# Redesigning a nanobody against MhqR

The target is the HTH-type transcriptional regulator MhqR from Roseovarius.

Target sequence: MSRTPQNLSAWQVLSRTHRRLQSHLDSALKAEGLPPLDVLDALAALDAGTDGQTAKSLEGRLMLPQYGVSRLLDRMEKDGLIRRVADASDKRLKHVHLTETGRATLAAMVQTRDAALDAFLAPRAKPGQLDRITDLLSLLDQDLSEPTSG

Starting nanobody, numbered sequentially along the chain: QVQLQESGGGLVQAGGSLRLSCAASGQTSGIRHMGWFRQAPGKEREFVALINGASGRTYYADSVQGRFTISRDNAETTVYLQMNSLKPEDTAVYYCAALALNPERPGSIEAYWGQGTQVTVSS

Predicted structure:
């Protein structure tokens, strides 16, 4: 039969755990004077990407609405973490580049996030449990990221 | 507000070692992280190693893991980069960086950079 109670419980635990862990990691970053995780995600995407990153390409990579990406990039540019430069052939396109300050900030954020994750997870979860969670969530994520097929 | 002075660069043959030093002066009490970045000709500045001032926890780029070691003195005002098993691709200008709390923007951090020291690894 019906698996609705089990499915609902799994969703509720996943949703609550995600919010709590995200808040925990944001607090660790804030304690170091560092920006929150959404800035880390944007810096990491820019660091991993090739030339020609734009606000539009970042919308898909960050899974944020257009306004959310625009506001995030405005804040990051104000803080000196990125620089936006208009495309030579299409002035409506702006290329986003990391500054040297952005690269240094990213390095510190990654170290801080990884240290906070290690400190939280090591006493609470065994590596095998983390592997099983990763496997399941990766399968679900793949299915949800696929476009609707005809 | 923070001044950084690198030293220890030079020419070395592949497989050799160098030790870089970076001394911080000025308003050093706000420094949270210190580390090293490098820039080869025609390339973007890239992360090499970082050390947390409070915990001493270190973090390395994959390309240098196991070959380079970042450390600090007891006063936490000087950091070192011990570079072993050097390769020609390690050739770059190495920049010291410090990330310090900005007293004028609480909850914000600023990056300070040294002038850089050249490391050249010949094959």
């Amino acid at each position: 039969m019906s698996r609705t109670p089990q499915n609902l419980s799994a969703w509720q635990v996943l949703s609550r755990t995600h919010r709590r862990l995200q808040s925990h990691l944001d607090s660790a970053l804030k304690a170091e004077g560092l920006p929150p995780l959404d800035v880390l995600d944007a810096l990491a995407a820019l660091d991993a990407g090739t030339d020609g990153q734009t606000a539009k390409s970042l919308e898909g990579r960050l899974m944020l609405p257009q306004y959310g990406v625009s506001r995030l990039l405005d804040r990051m540019e104000k803080d000196g973490l990125i620089r936006r430069v208009a495309d030579a052939s299409d002035k409506r396109l702006k290329h986003v580049h990391l500054t040297e300050t952005g690269r240094a900030t990213l390095a510190a954020m990654v170290q801080t996030r990884d240290a906070a994750l290690d400190a939280f997870l090591a006493p609470r979860a065994k590596p095998g449990q983390l592997d099983r969670i990763t496997d399941l969530l990766s399968l679900l994520d793949q299915d949800l990221s696929e476009p609707t097929s005809g | 507000q923070v001044q950084l002075q690198e030293s220890g660069g030079g020419l070395v043959q592949a497989g050799g070692s160098l030790r870089l030093s970076c001394a911080a002066s000025g308003q050093t009490s706000g420094i949270r992280h210190m580390g090293w970045f490098r820039q080869a000709p025609g390339k973007e500045r890239e992360f090499v190693a970082l050390i947390n001032g409070a915990s001493g926890r270190t973090y390395y780029a994959d390309s240098v893991q196991g070959r380079f070691t970042i450390s600090r003195d007891n006063a936490e005002t000087t950091v070192y980069l011990q570079m072993n098993s050097l390769k020609p691709e390690d050739t770059a200008v190495y920049y010291c960086a410090a990330l310090a709390l900005n007293p004028e923007r609480p909850g914000s951090i600023e990056a300070y950079w040294g002038q850089g020291t050249q490391v050249t690894v010949s094959s």

All structures and binding effects here are computed predictions, not measurements.

## 1. R32->H, L50->A, L101->V

Should these mutations be made, recognition of MhqR is predicted to deteriorate sharply. Originally, binder R32 forms a salt bridge with target E32 and a hydrogen bond to the target's A31 backbone, L50 rests on target A107 and A108, and L101 makes little contact. The variant cannot be placed reliably, so lost charge pairing and packing are only plausible causes. The starting nanobody remains the template, the best design so far.

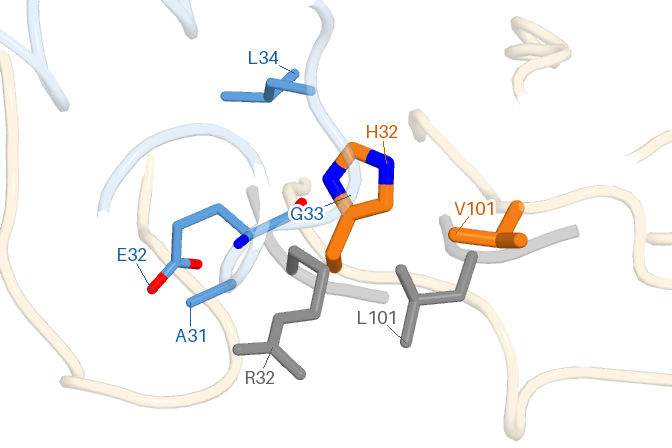
R32->H and L101->V near target A31, E32, G33 and L34, with old side chains gray, new ones orange and target residues blue. Throughout, dashed lines are the polar contacts of just the one model drawn; the text counts only contacts that most of the models share.

## 2. I109->L

The I109->L variant shows poorer predicted binding. In CDR3, I109 packs against target L34 and shares a backbone hydrogen bond with target G33. Leucine, branching one carbon farther out, only grazes them. The nanobody shifts, its R32 loses the salt bridge, and the mutation is dropped.

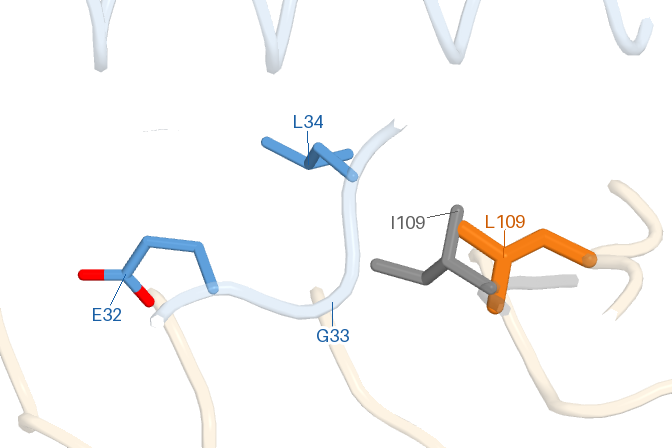
I109->L beside target E32, G33 and L34.

## 3. Y59->I, R105->Y, S108->L

Against the template, this design is computed to be far worse. It removes the Y59 ring from target V110 and Q111 and the R105 charge that pairs with target D79, while binder S108 had little contact to lose. No dependable complex emerges to show which change matters.

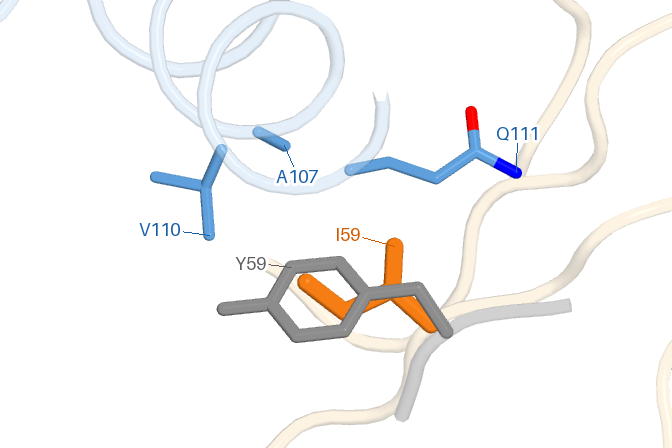
Y59->I beside target A107, V110 and Q111.

## 4. N52->S, Y59->F, L99->F

With these mutations, predicted recognition deteriorates greatly. In the template, N52 skims the surface, Y59 covers target V110 and Q111, and L99 meets target A104. A ring at binder position 99 might crowd that helix, but the model is too uncertain to say.

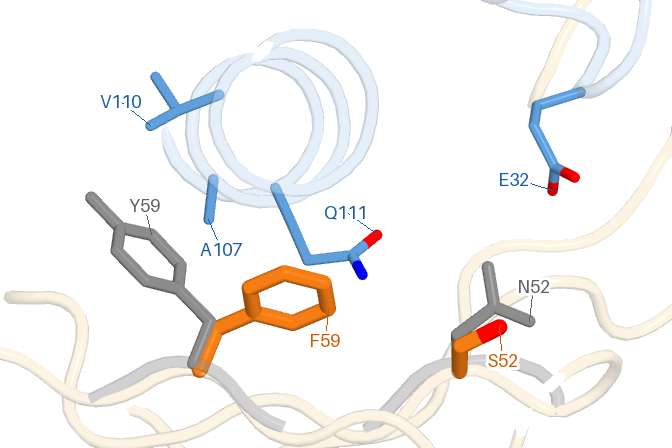
Y59->F and N52->S, laid onto the template's pose, near target E32, A107, V110 and Q111.

## 5. L50->R, L99->P, S108->R

This variant shows much poorer predicted binding and has no trustworthy placement. Both leucines sat against target alanines (A104, A107 and A108), while binder S108 brushed target G33. Alanines offer no partner for a charge at binder position 50, and proline may distort CDR3.

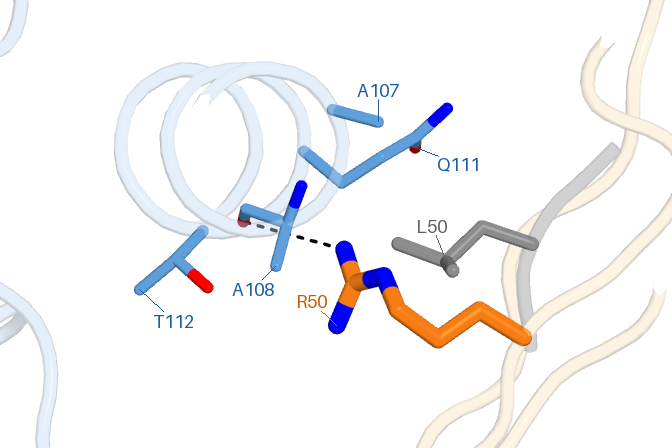
L50->R beside target A107, A108, Q111 and T112.

## 6. R32->D, N52->S, R57->Y

Compared with the template, this trio is modelled as worse. Binder D32 replaces the salt bridge to target E32 with a like charge that hardly reaches it. Binder Y57 still lies against target Q111 and A115 and adds a backbone hydrogen bond, but loses the salt bridge to target D118. Binder position 52 stays marginal.

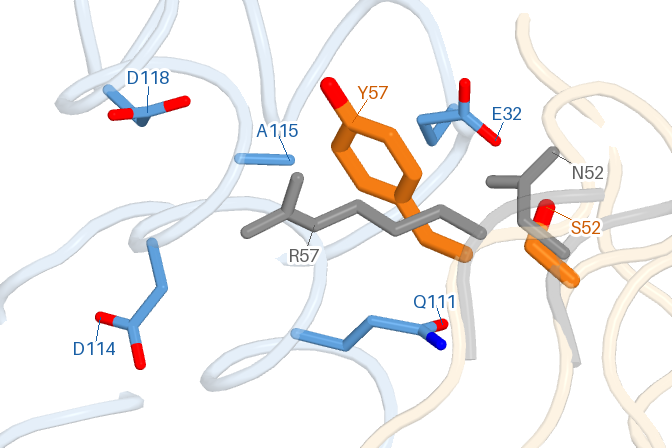
R57->Y and N52->S near target E32, Q111, A115 and D118.

## 7. H33->F

Should H33->F be made, recognition is expected to improve. This CDR1 histidine hydrogen-bonds to target E32 and touches target A108. Phenylalanine gives up the bond but packs against target E32, L34 and A108, suggesting that nonpolar coverage is worth more here. This design becomes the template.

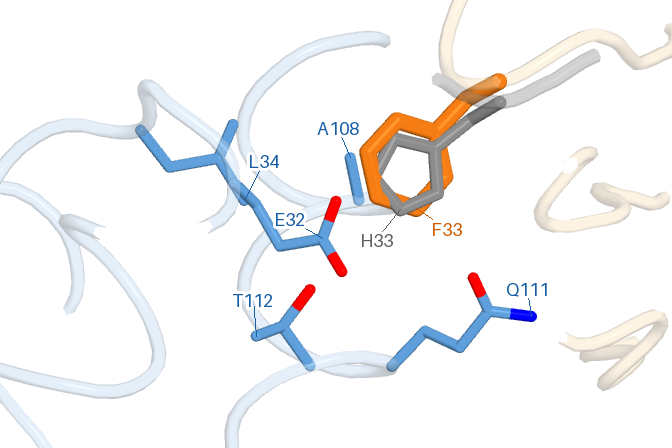
H33->F among target E32, L34, A108 and Q111.

## 8. R57->D

The R57->D variant shows better predicted binding. This CDR2 position keeps a backbone hydrogen bond to target Q111 but loses target A115 and the D118 salt bridge, so its own contacts don't explain the gain. Changes elsewhere may contribute: binder R32, L101 and P103 settle against target E32, L34 and A31, respectively, although binder I109 leaves L34. The template now carries F33 and D57.

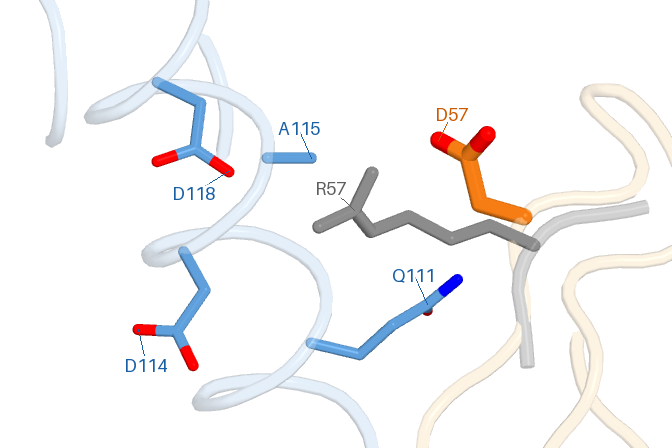
R57->D near target Q111, D114, A115 and D118.

## 9. F33->M, L50->T, G107->F

Against the template, this design is predicted to be far worse. Binder F33 and L50 together covered target E32, L34, A107, A108 and Q111, while binder G107 sat at the fringe. Thinning that packing could be costly, though no reliable structure confirms it.

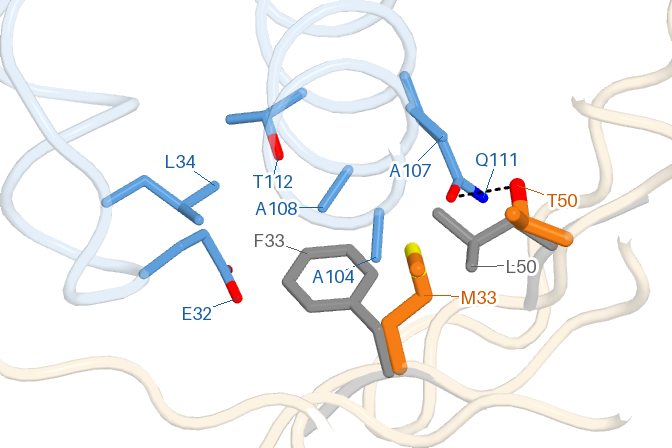
F33->M and L50->T near target E32, L34, A107, A108 and Q111.

## 10. D57->S, N102->A, P103->Y

If these mutations are made, modelled recognition deteriorates steeply. Binder S57 preserves the backbone bond to target Q111. In CDR3, N102 grazed target G33 and P103 leaned on target A31, and neither replacement holds a steady contact. Binder I109 also displaces L101 as a partner of target L34, so removing the rigid proline may reshape the loop.

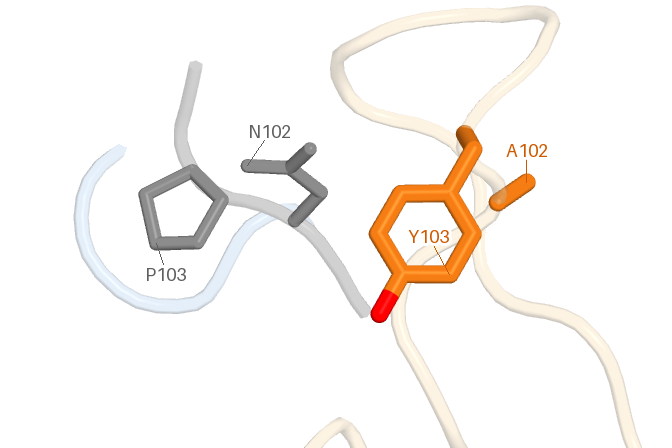
P103->Y and N102->A, with the old binder laid onto the new pose and no target residue close enough to draw.

## 11. F33->I, Y59->F, P103->V

This variant shows poorer predicted binding. Binder I33 reaches only target A108, giving up E32, L34 and Q111. Binder F59 keeps the tyrosine's contacts, and V103 meets target E32 instead of A31. Reduced coverage by I33 is a plausible cause, but it is not tested alone.

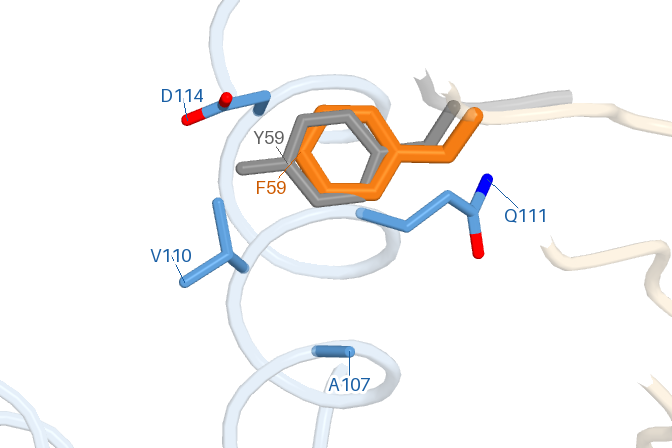
Y59->F beside target A107, V110, Q111 and D114.

## 12. D57->S, L101->F, I109->L

Relative to the template, the prediction for this set is worse. Binder S57 keeps its backbone bond, and F101 moves from target L34 to G33. Binder L109 trades target P35 for G33 and L34, gaining a backbone bond to G33. Meanwhile, binder R32 and P103 lose their packing on target E32 and A31, which may outweigh the gains.

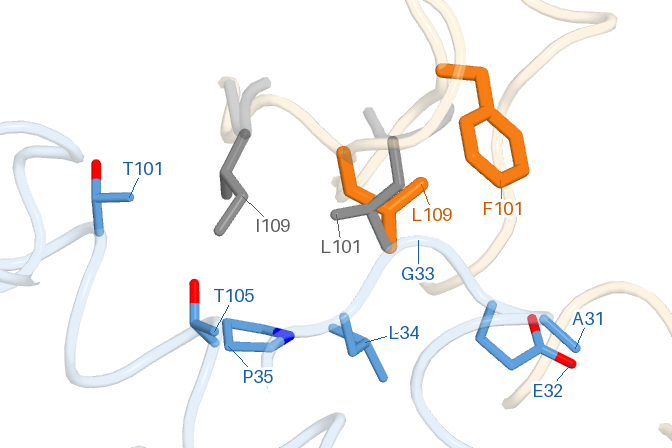
I109->L and L101->F near target A31, E32, G33, L34 and P35.

## 13. L50->I, I109->L, A111->V

Should these mutations be made, recognition is predicted to improve. Binder I50 holds target A107 and A108 but releases Q111, L109 moves from target P35 to G33 and L34, and the larger V111 reaches target A104 as well as T101. Binder N52 and S108 gain hydrogen bonds to target Q111 and G33, respectively, while binder D57 loses its own.

All three mutations enter the template, and none can take sole credit. I109->L hurt alone in design 2, so it may depend on its neighbors or simply be offset by them.

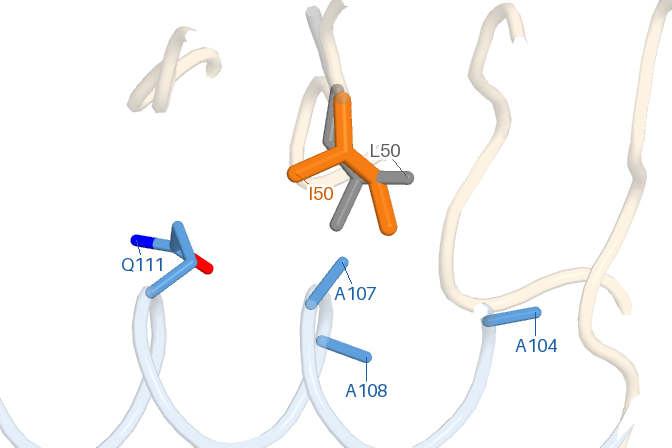
L50->I beside target A104, A107, A108 and Q111.

## 14. G107->M

The G107->M variant shows essentially unchanged predicted binding. Glycine skims target G33, L34 and P35, whereas methionine reaches target K30. This peripheral contact apparently adds little, and the template keeps glycine.

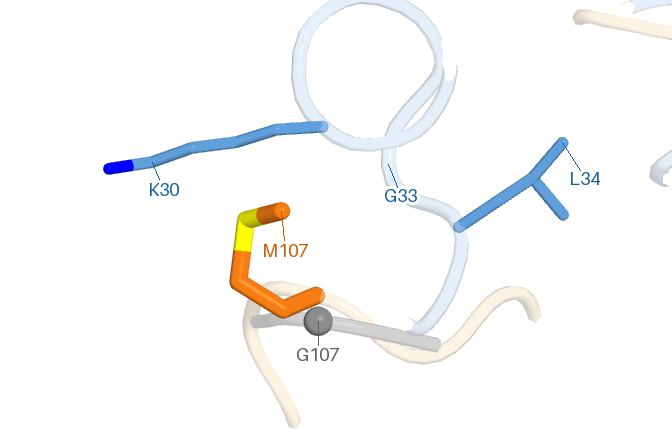
G107->M near target K30, G33 and L34.

## 15. F33->W, N52->S, Y59->A

Against the template, this design is computed to be worse. Binder W33 retains the ring's packing and adds a hydrogen bond to target Q111. However, S52 loses asparagine's bonds to target E32 and Q111, and A59 no longer reaches target A107 or V110. These truncations could mask any benefit of tryptophan.

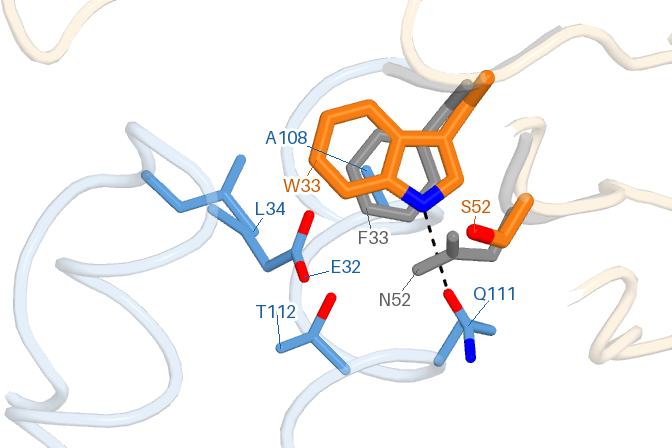
F33->W and N52->S near target E32, L34, A108 and Q111.

## 16. F33->Y, I50->L, D57->S

With these mutations, recognition is expected to deteriorate. Binder Y33 hydrogen-bonds to target E32 and T112, and S57 restores a backbone bond to target Q111. Yet binder L50 and Y59 both lose target A107, and binder R45 and N52 each lose a hydrogen bond. The new polar contacts apparently don't compensate, and the template stands.

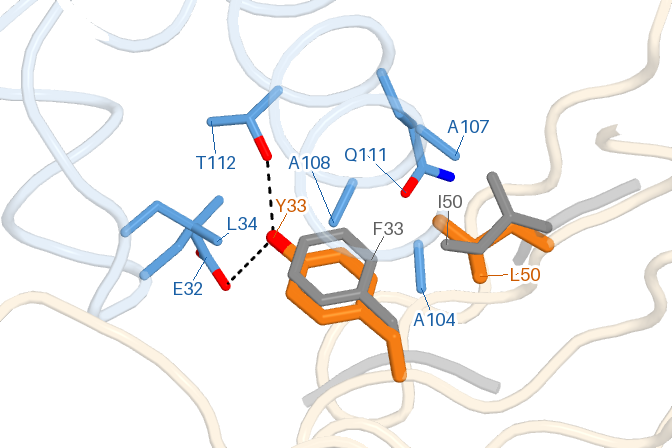
F33->Y and I50->L near target E32, L34, A107, A108 and T112.

## What MhqR wants from a binder

Design 13 is the best overall, with far better predicted binding than the start. It carries H33->F, L50->I, R57->D, I109->L and A111->V.

Final sequence: QVQLQESGGGLVQAGGSLRLSCAASGQTSGIRFMGWFRQAPGKEREFVAIINGASGDTYYADSVQGRFTISRDNAETTVYLQMNSLKPEDTAVYYCAALALNPERPGSLEVYWGQGTQVTVSS

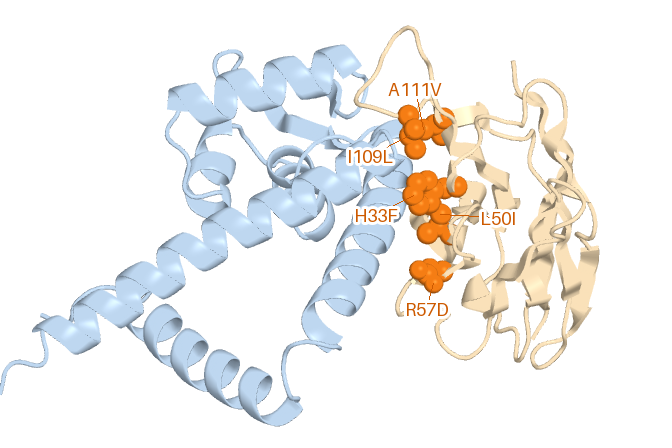
The final complex, with the target pale blue, the binder pale orange and side chains that differ from the start as orange spheres.

The predictions favor nonpolar coverage of the target's alanine-rich helix around A104, A107 and A108, supplied by binder F37, F47, I50, Y59, L99, V111 and W113. They also favor phenylalanine at binder position 33, spanning target E32, L34 and A108, and aspartate over arginine at 57, for unclear reasons. Binder L109 and the S108 backbone hold the target loop at G33 and L34.

Polar contacts complete the modelled interface: binder R32 and R105 pair with target E32 and D79, and binder N52 hydrogen-bonds to target E32 and Q111.

The predictions disfavor designs that remove those two arginines, put a small or charged residue at binder position 50, strip the ring from 33 or 59, or replace L99 or P103. These warnings come from combined mutations, so each is tentative on its own.